Mutating an Antibody Fv Against a VOC Family Protein

The target is a VOC family protein from Phycisphaerae, or possibly one domain of it. The site is built mostly from loops, with contributions from helix and strand, and mixes aromatic and charged side chains.

Target sequence: MKCTHIALQVRDIDRTIAFYERYCGMRVIHERKDAFRVVWLGWGEDPPRFALVLLGKDYQENRPPEYQHIGLAVDSRAEVDEIAARARSHGLEVIWPPQDAGPIVGYFCGLRDPDGNMIEFSYGQRLG

Starting design: VH: QVQLQQSGPELVRPGASVKMSCKASGYISAGSTAHWVKQRPGQALEWIGMIFPAKGVVTLNQKFRGKATLNVDKSSNTAYMQLSSLTSEDSAVYYCARKYDHTDYWGQGTTLTVSS VL: DIQMTQSPASLSASVGETVTITCRASENIENALTWYQQKQGKSPQLLVYNANNLAEGVPSRFSGSGSGTQFSLKINSLQPEDFGGYFCQHNYSALHTFGGGTKLEVK

Backbone model:
Amino acid sequence: MKCTHIALQVRDIDRTIAFYERYCGMRVIHERKDAFRVVWLGWGEDPPRFALVLLGKDYQENRPPEYQHIGLAVDSRAEVDEIAARARSHGLEVIWPPQDAGPIVGYFCGLRDPDGNMIEFSYGQRLG
Amino acid sequence: QVQLQQSGPELVRPGASVKMSCKASGYISAGSTAHWVKQRPGQALEWIGMIFPAKGVVTLNQKFRGKATLNVDKSSNTAYMQLSSLTSEDSAVYYCARKYDHTDYWGQGTTLTVSS
Amino acid sequence: DIQMTQSPASLSASVGETVTITCRASENIENALTWYQQKQGKSPQLLVYNANNLAEGVPSRFSGSGSGTQFSLKINSLQPEDFGGYFCQHNYSALHTFGGGTKLEVK
Repeated sequence: MKCTHIALQVRDIDRTIAFYERYCGMRVIHERKDAFRVVWLGWGEDPPRFALVLLGKDYQENRPPEYQHIGLAVDSRAEVDEIAARARSHGLEVIWPPQDAGPIVGYFCGLRDPDGNMIEFSYGQRLG
Repeated sequence: QVQLQQSGPELVRPGASVKMSCKASGYISAGSTAHWVKQRPGQALEWIGMIFPAKGVVTLNQKFRGKATLNVDKSSNTAYMQLSSLTSEDSAVYYCARKYDHTDYWGQGTTLTVSS
Repeated sequence: DIQMTQSPASLSASVGETVTITCRASENIENALTWYQQKQGKSPQLLVYNANNLAEGVPSRFSGSGSGTQFSLKINSLQPEDFGGYFCQHNYSALHTFGGGTKLEVK
């Protein structure tokens, strides 16, 4: 089995696209409009191995649970630091400031996307 | 909307240990952190450390290593701090705080008095 | 560890005056600077995050500025409720050090 996508319902799809482009290095790889706008974000692989799917439909509540987050691996401690610095320069609060949490968790930081989803950026996290 | 209720005042003798609690109620946003802060009468705020409940990671101020132990009970949304080997210098008000996007919430404080 | 030096330690001013409190970091912390207000006998309250962003509900007479190692909190046209304690704190890295505080007293 492989994970091919995760779909998120989002309040403001253009704000969300901008967040993932700016901090996660993603780009629009496919777009469709049915009853509402649907956007696929990827990292530019050909063919794509994974897509974050955005469903541009408003909703009453989407309060991500306290422990919920998405982790992205980065290539260096410097990249973790740069993501945090970029967030600060754009007025985004850095929820998890860059820090070293040992070999299991690695060196990481965290940002919230426009819908409150927590995104972790880590270097050296040991997944297995 | 979030309320933090800290445990009541403590009066203890030197050399003892004490465990304080900080119970959160209401919505807790994803990725929030729990912090502990010390303030002696008329003194500055002193950061003790924080815990990342989602990650299970604790970061302590070096001054408090060996003094403070931080834990979270996830089932009750309660943060705990234990202080050991108490001295009169540990007499202070201790605050807990939960950090949220562009806001934070603070408990009412727990007064610790260490007296012989 | 990053040290925060806050000045002045105390400040006397009258209602209607404008005051400035400063905070200096021992290392470059970019804009990772938070300002708190603490009234007598109360817990701290968030005023400013990321050096210059007002927290929700904070009056516009407050403003934060600075980056790198030098930061300021300015309070225009002081009101009676503005007297009390003020603290800076950095959250640039794993340790979140507070400044020594400023006591703002009525003249």

All structures and outcomes here are computed, and none has been tested in the laboratory. Numbering is sequential along each chain and follows no antibody scheme. Binder residues carry the label VH or VL, and unlabelled residues belong to the target. Each step builds on the best design so far and is compared with it.

1. VH His102, in CDR-H3, hydrogen bonds to Glu93 through its backbone. What comes of VH His102 to Gly? Prediction: The variant scores above the starting design and is carried forward. Glycine keeps the same bond, which needs no side chain. Extra flexibility may help the loop settle, but the contacts alone do not explain the gain.

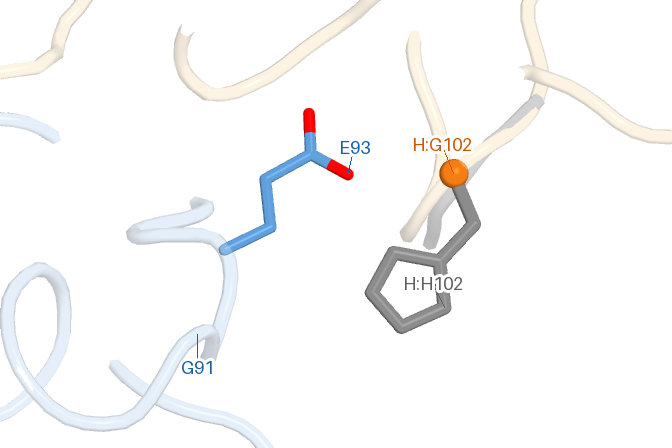
VH His102 to Gly near Gly91 and Glu93, with the old side chain gray, the new one orange and target residues blue. Dashes in these pictures mark polar contacts in a single prediction; the description keeps to bonds found in a majority of the models.

2. VL Ser93, in CDR-L3, only grazes Pro97 and Pro98. How does VL Ser93 to Ile fare? Prediction: It brings a large predicted loss, and serine stays. The binder can no longer be placed reliably, so the new contacts are unknown. A branched, nonpolar side chain may be too bulky for this edge of the interface.

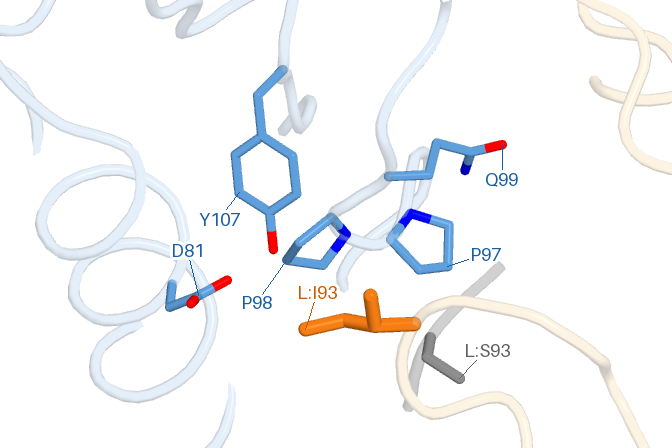
VL Ser93 to Ile, overlaid on the earlier pose, with Pro97, Pro98 and Gln99.

3. VH Ser32, in CDR-H1, hydrogen bonds to Glu66, while VH Asp101, in CDR-H3, rests against Ile95 near the like charge of Glu93. What follows from VH Ser32 to Gly with VH Asp101 to Tyr? Prediction: The pair is strongly disfavored by the calculation and is dropped. No dependable complex emerges. Losing the serine hydroxyl or adding a large ring could each be responsible.

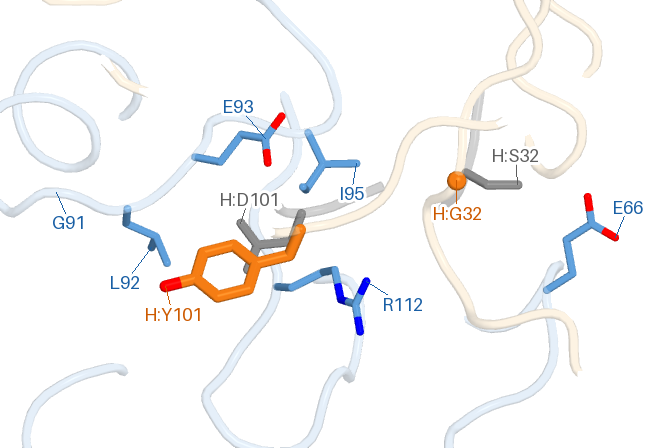
VH Ser32 to Gly and VH Asp101 to Tyr, with Glu66, Glu93, Ile95 and Arg112.

4. VH Ala54, in CDR-H2, nestles against Tyr67 and Trp96. What is the effect of VH Ala54 to Pro? Prediction: The design scores far below the best design so far, and alanine remains. The binding geometry becomes uncertain. Proline restricts the backbone and removes its amide hydrogen, which may distort the loop facing these two rings.

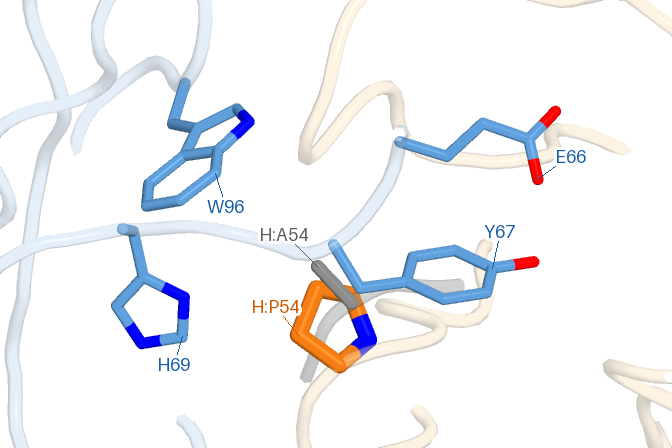
VH Ala54 to Pro beside Tyr67, His69 and Trp96.

5. VH Ile28, in CDR-H1, touches Glu66. VL Tyr92, in CDR-L3, lies against Arg88 and hydrogen bonds to it through the backbone. How do VH Ile28 to His and VL Tyr92 to Glu fare together? Prediction: The predicted loss is large, and neither is kept. Glutamate could in principle pair with Arg88, but no trustworthy arrangement is found. Either mutation may sacrifice useful packing.

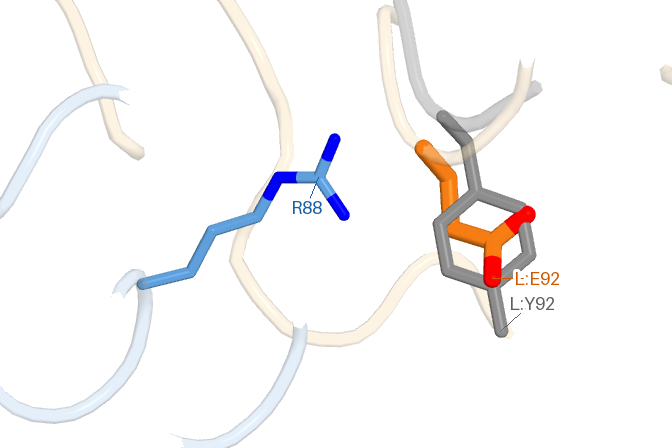
VL Tyr92 to Glu beside Arg88.

6. VH Val57, in CDR-H2, contacts Ala101 and Val105, and VH Asp101 still sits against Ile95 near Glu93. What happens with VH Val57 to Thr and VH Asp101 to Gln? Prediction: The combination is disfavored by the calculation and set aside. Threonine only brushes Ala101 and loses Val105, glutamine meets Glu93 instead of Ile95, and VH Lys55 picks up Phe108. Lost nonpolar contact may outweigh any relief of charge repulsion, though the two mutations cannot be judged separately.

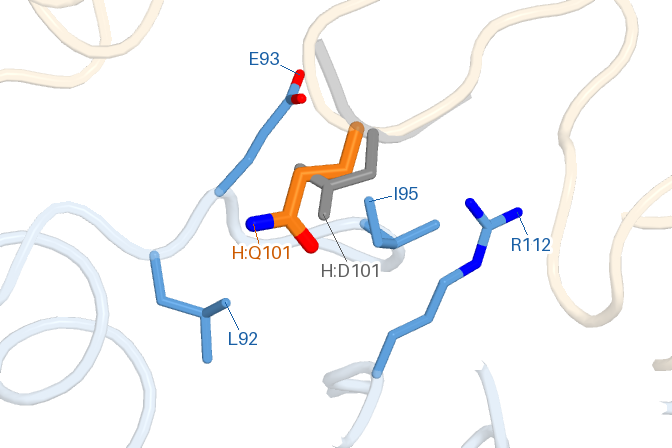
VH Asp101 to Gln among Leu92, Glu93, Ile95 and Arg112.

7. In CDR-H1, VH Ala30 sits against Pro64 and its backbone hydrogen bonds to Arg112, while VH Thr33 just reaches Ile95 and Trp96. What do VH Ala30 to Ile and VH Thr33 to Ile do? Prediction: Together they score far below the best design so far and are discarded. The binder's position is unresolved. Added bulk may displace a loop that holds the target through its backbone, but either isoleucine could be the cause.

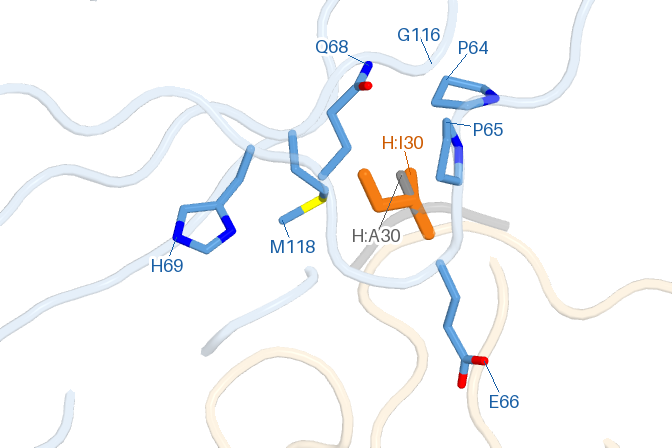
VH Ala30 to Ile with Pro64, Pro65, Glu66 and Met118.

8. VH Arg98, in CDR-H3, forms a salt bridge with Glu66, and VL Asn50, in CDR-L2, hydrogen bonds to the backbone of Leu92. What results from VH Arg98 to Lys with VL Asn50 to Ser? Prediction: This is a predicted gain, and both are carried forward. Lysine preserves the salt bridge, serine gives up the Leu92 bond and only skims Glu93, and VH Tyr27 gains contact with Pro64. The Leu92 bond thus seems dispensable, although neither mutation can take the credit alone.

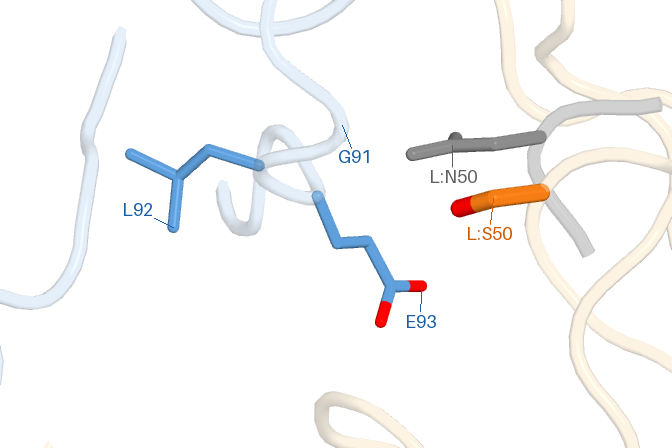
VL Asn50 to Ser near Gly91, Leu92 and Glu93.

9. VH Pro53, in CDR-H2, leans on Tyr67. How does the design respond to VH Pro53 to Tyr? Prediction: The mutation is heavily disfavored by the calculation, so proline stays. With no reliable complex to inspect, the reason is a guess: the compact ring may both shape the loop and fit against Tyr67 where a large aromatic cannot.

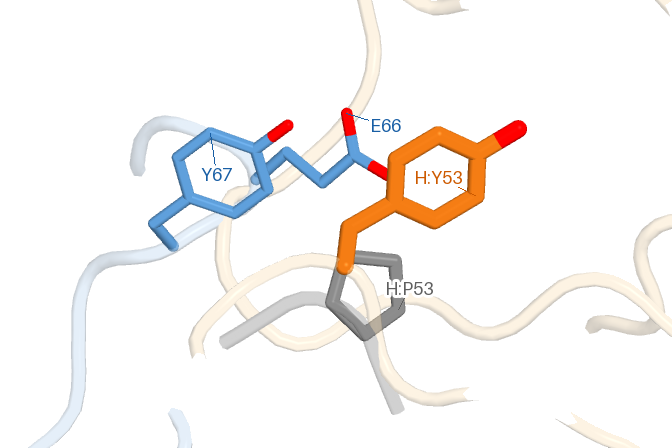
VH Pro53 to Tyr, overlaid on the earlier pose, with Glu66 and Tyr67.

10. VH Ala54 at this point touches only Tyr67. What comes of VH Ala54 to Glu? Prediction: It scores below the best design so far and is not kept. Glutamate contacts Tyr67, His69 and Trp96 and hydrogen bonds to His69, while VH Lys55 gains Val105 and VL Asn31 gains packing against Arg88. However, VH Tyr27 and VH Ala30 lose their packing with Pro64, as does VH Lys55 with Glu120. The longer side chain seems to win local contacts at the expense of the wider fit.

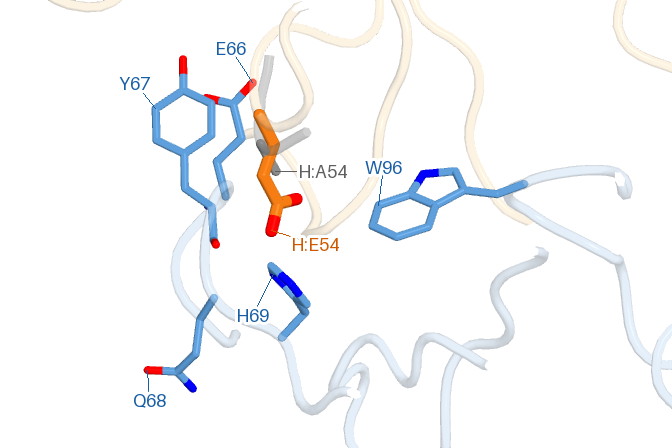
VH Ala54 to Glu with Tyr67, His69 and Trp96.

11. VH Lys98 now supplies the salt bridge to Glu66. What is the effect of VH Lys98 to Ile? Prediction: A large predicted loss leaves lysine in place. The Fv has no well-defined position on the target. Arginine and lysine both pair with Glu66 and isoleucine cannot, so a positive charge here is probably important.

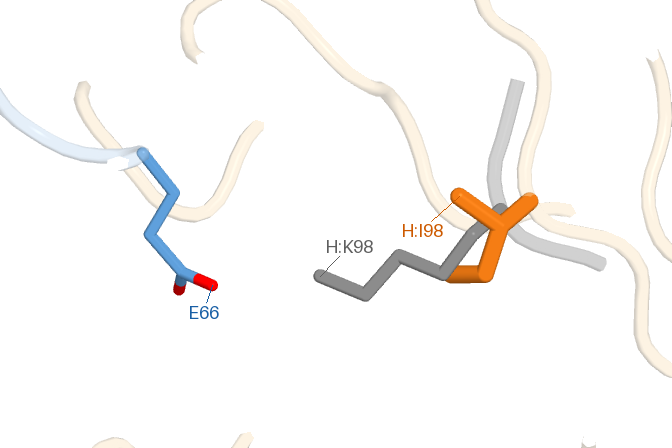
VH Lys98 to Ile beside Glu66.

12. VH Ala30 lies against Pro64, with backbone hydrogen bonds to both Pro64 and Arg112. VL Ala94, in CDR-L3, touches Gln99. How do VH Ala30 to Ser and VL Ala94 to Pro fare? Prediction: The pair scores far below the best design so far, and both alanines remain. The modelled complex is too uncertain to read. A hydroxyl may suit the surface of Pro64 poorly, or proline may bend CDR-L3 out of shape.

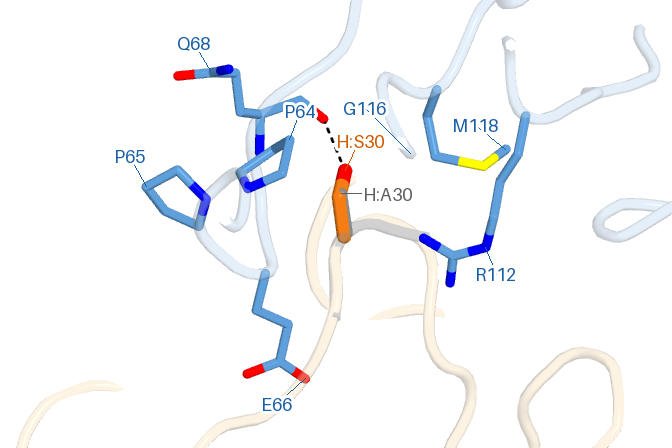
VH Ala30 to Ser with Pro64, Glu66 and Arg112.

13. VH Phe52, in CDR-H2, currently contacts Gln99 and Phe108. What follows from VH Phe52 to Ile? Prediction: The mutation is favored by the calculation and is carried forward. Isoleucine fits against Trp96 and Phe108, and VH Lys55 and VH Val57 now reach Phe108 too. VH Val57 loses Val105, and VH Thr59 loses its hydrogen bond to Gln99. A smaller hydrophobic residue likely lets the loop gather more closely around the target's rings.

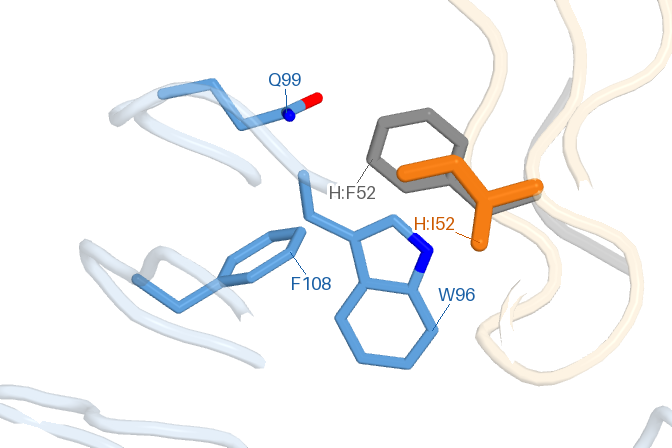
VH Phe52 to Ile among Trp96, Gln99 and Phe108.

14. VH Val57 now rests against Ala101 and Phe108. What does VH Val57 to Pro do? Prediction: The result is a predicted loss, and valine is retained. Proline touches the same two residues, so the contacts offer no explanation. Its backbone constraint may strain CDR-H2.

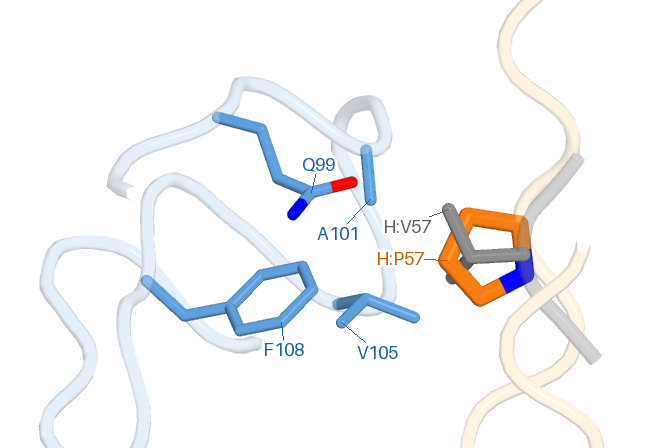
VH Val57 to Pro near Ala101, Val105 and Phe108.

15. VH Lys55, in CDR-H2, lies along Trp96 and Phe108 and makes a salt bridge with Glu120. How does VH Lys55 to His compare? Prediction: Histidine scores below lysine and is dropped. It keeps both aromatic contacts, but a hydrogen bond to Glu120 replaces the salt bridge. Being shorter and mostly neutral, histidine is probably a poorer partner for the carboxylate.

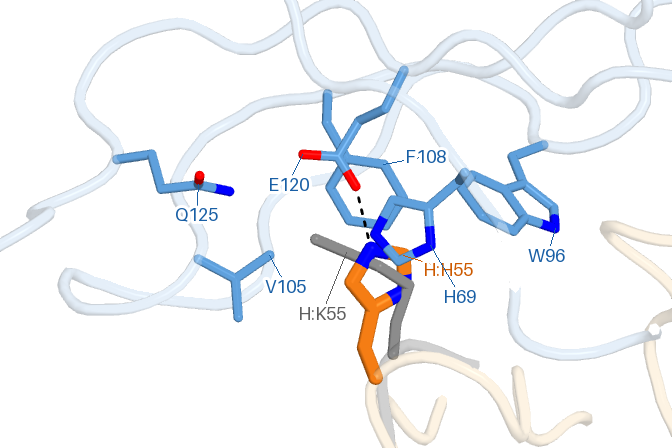
VH Lys55 to His with Trp96, Phe108 and Glu120.

16. VH Asp101 now touches Glu93 and Ile95 and forms a salt bridge with Arg112. What happens with VH Asp101 to Trp? Prediction: It is disfavored by the calculation, and aspartate stays. Tryptophan covers Leu92, Glu93 and Ile95 but loses the salt bridge, which the added surface apparently cannot repay. The tyrosine and glutamine variants also lack this charge, though their accompanying mutations make them weaker evidence.

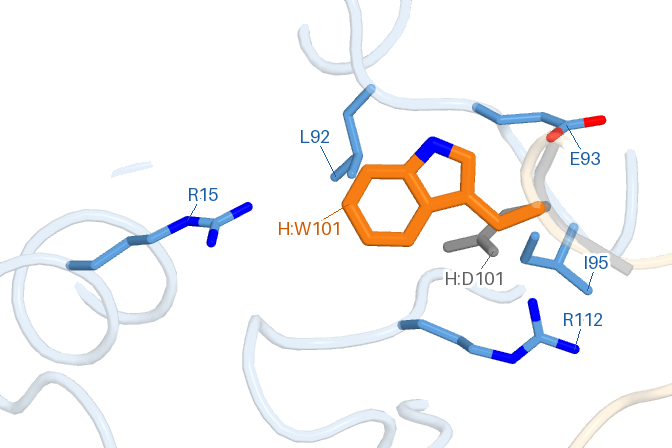
VH Asp101 to Trp among Leu92, Glu93, Ile95 and Arg112.

17. VH Ile52 contacts Trp96 and Phe108, while VL Asn91, in CDR-L3, makes only glancing contact with Arg88, Glu93 and Pro97. What results from VH Ile52 to Ser with VL Asn91 to Phe? Prediction: The pair gives a large predicted loss and is discarded. No credible binding arrangement remains. Serine may leave the aromatic patch uncovered, phenylalanine may crowd its neighbours, or both.

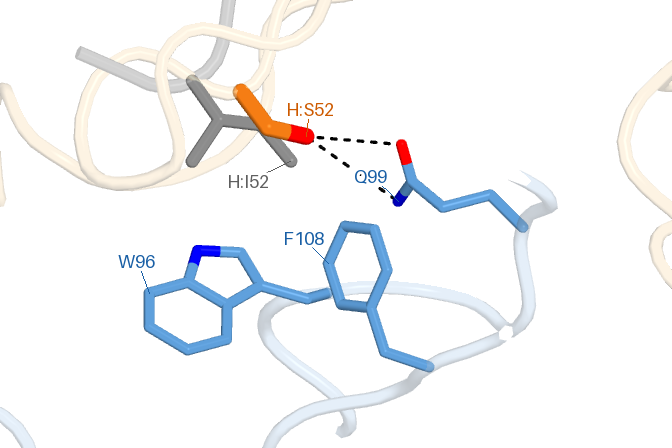
VH Ile52 to Ser with Trp96, Gln99 and Phe108.

The best design overall comes from step 13. It carries VH Phe52 to Ile, VH Arg98 to Lys, VH His102 to Gly and VL Asn50 to Ser. It scores far above the starting design, and its interface is predicted with confidence.

Final design: VH: QVQLQQSGPELVRPGASVKMSCKASGYISAGSTAHWVKQRPGQALEWIGMIIPAKGVVTLNQKFRGKATLNVDKSSNTAYMQLSSLTSEDSAVYYCAKKYDGTDYWGQGTTLTVSS VL: DIQMTQSPASLSASVGETVTITCRASENIENALTWYQQKQGKSPQLLVYSANNLAEGVPSRFSGSGSGTQFSLKINSLQPEDFGGYFCQHNYSALHTFGGGTKLEVK

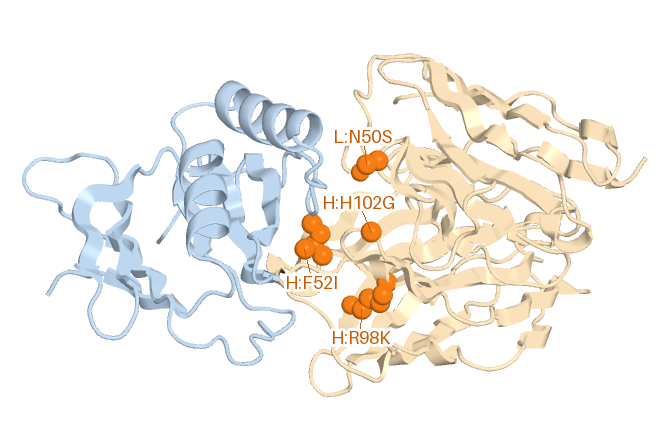
The whole final complex, with the target pale blue, the binder pale orange and side chains that differ from the start as orange spheres.

The predictions favor a binder that covers the target's aromatic residues with compact, nonpolar side chains from CDR-H2: VH Ile52 on Trp96 and Phe108, VH Pro53 and VH Ala54 on Tyr67, and VH Val57 on Ala101 and Phe108. Around this patch they favor complementary charges, with VH Lys98 facing Glu66, VH Lys55 facing Glu120 and VH Asp101 facing Arg112.

Small residues appear to suit places where the backbone makes the bond, as at VH Ala30, VH Gly31 and VH Gly102. VL Glu30 and VL Tyr92 hold Arg88 in the model, although no step isolates their contribution.

The calculation disfavors giving up the VH salt bridges, putting proline in place of VH Ala54 or VH Val57, and adding bulk at VH Pro53 or VL Ser93. It also disfavors larger side chains that gain contacts of their own while displacing existing packing or a charge pair.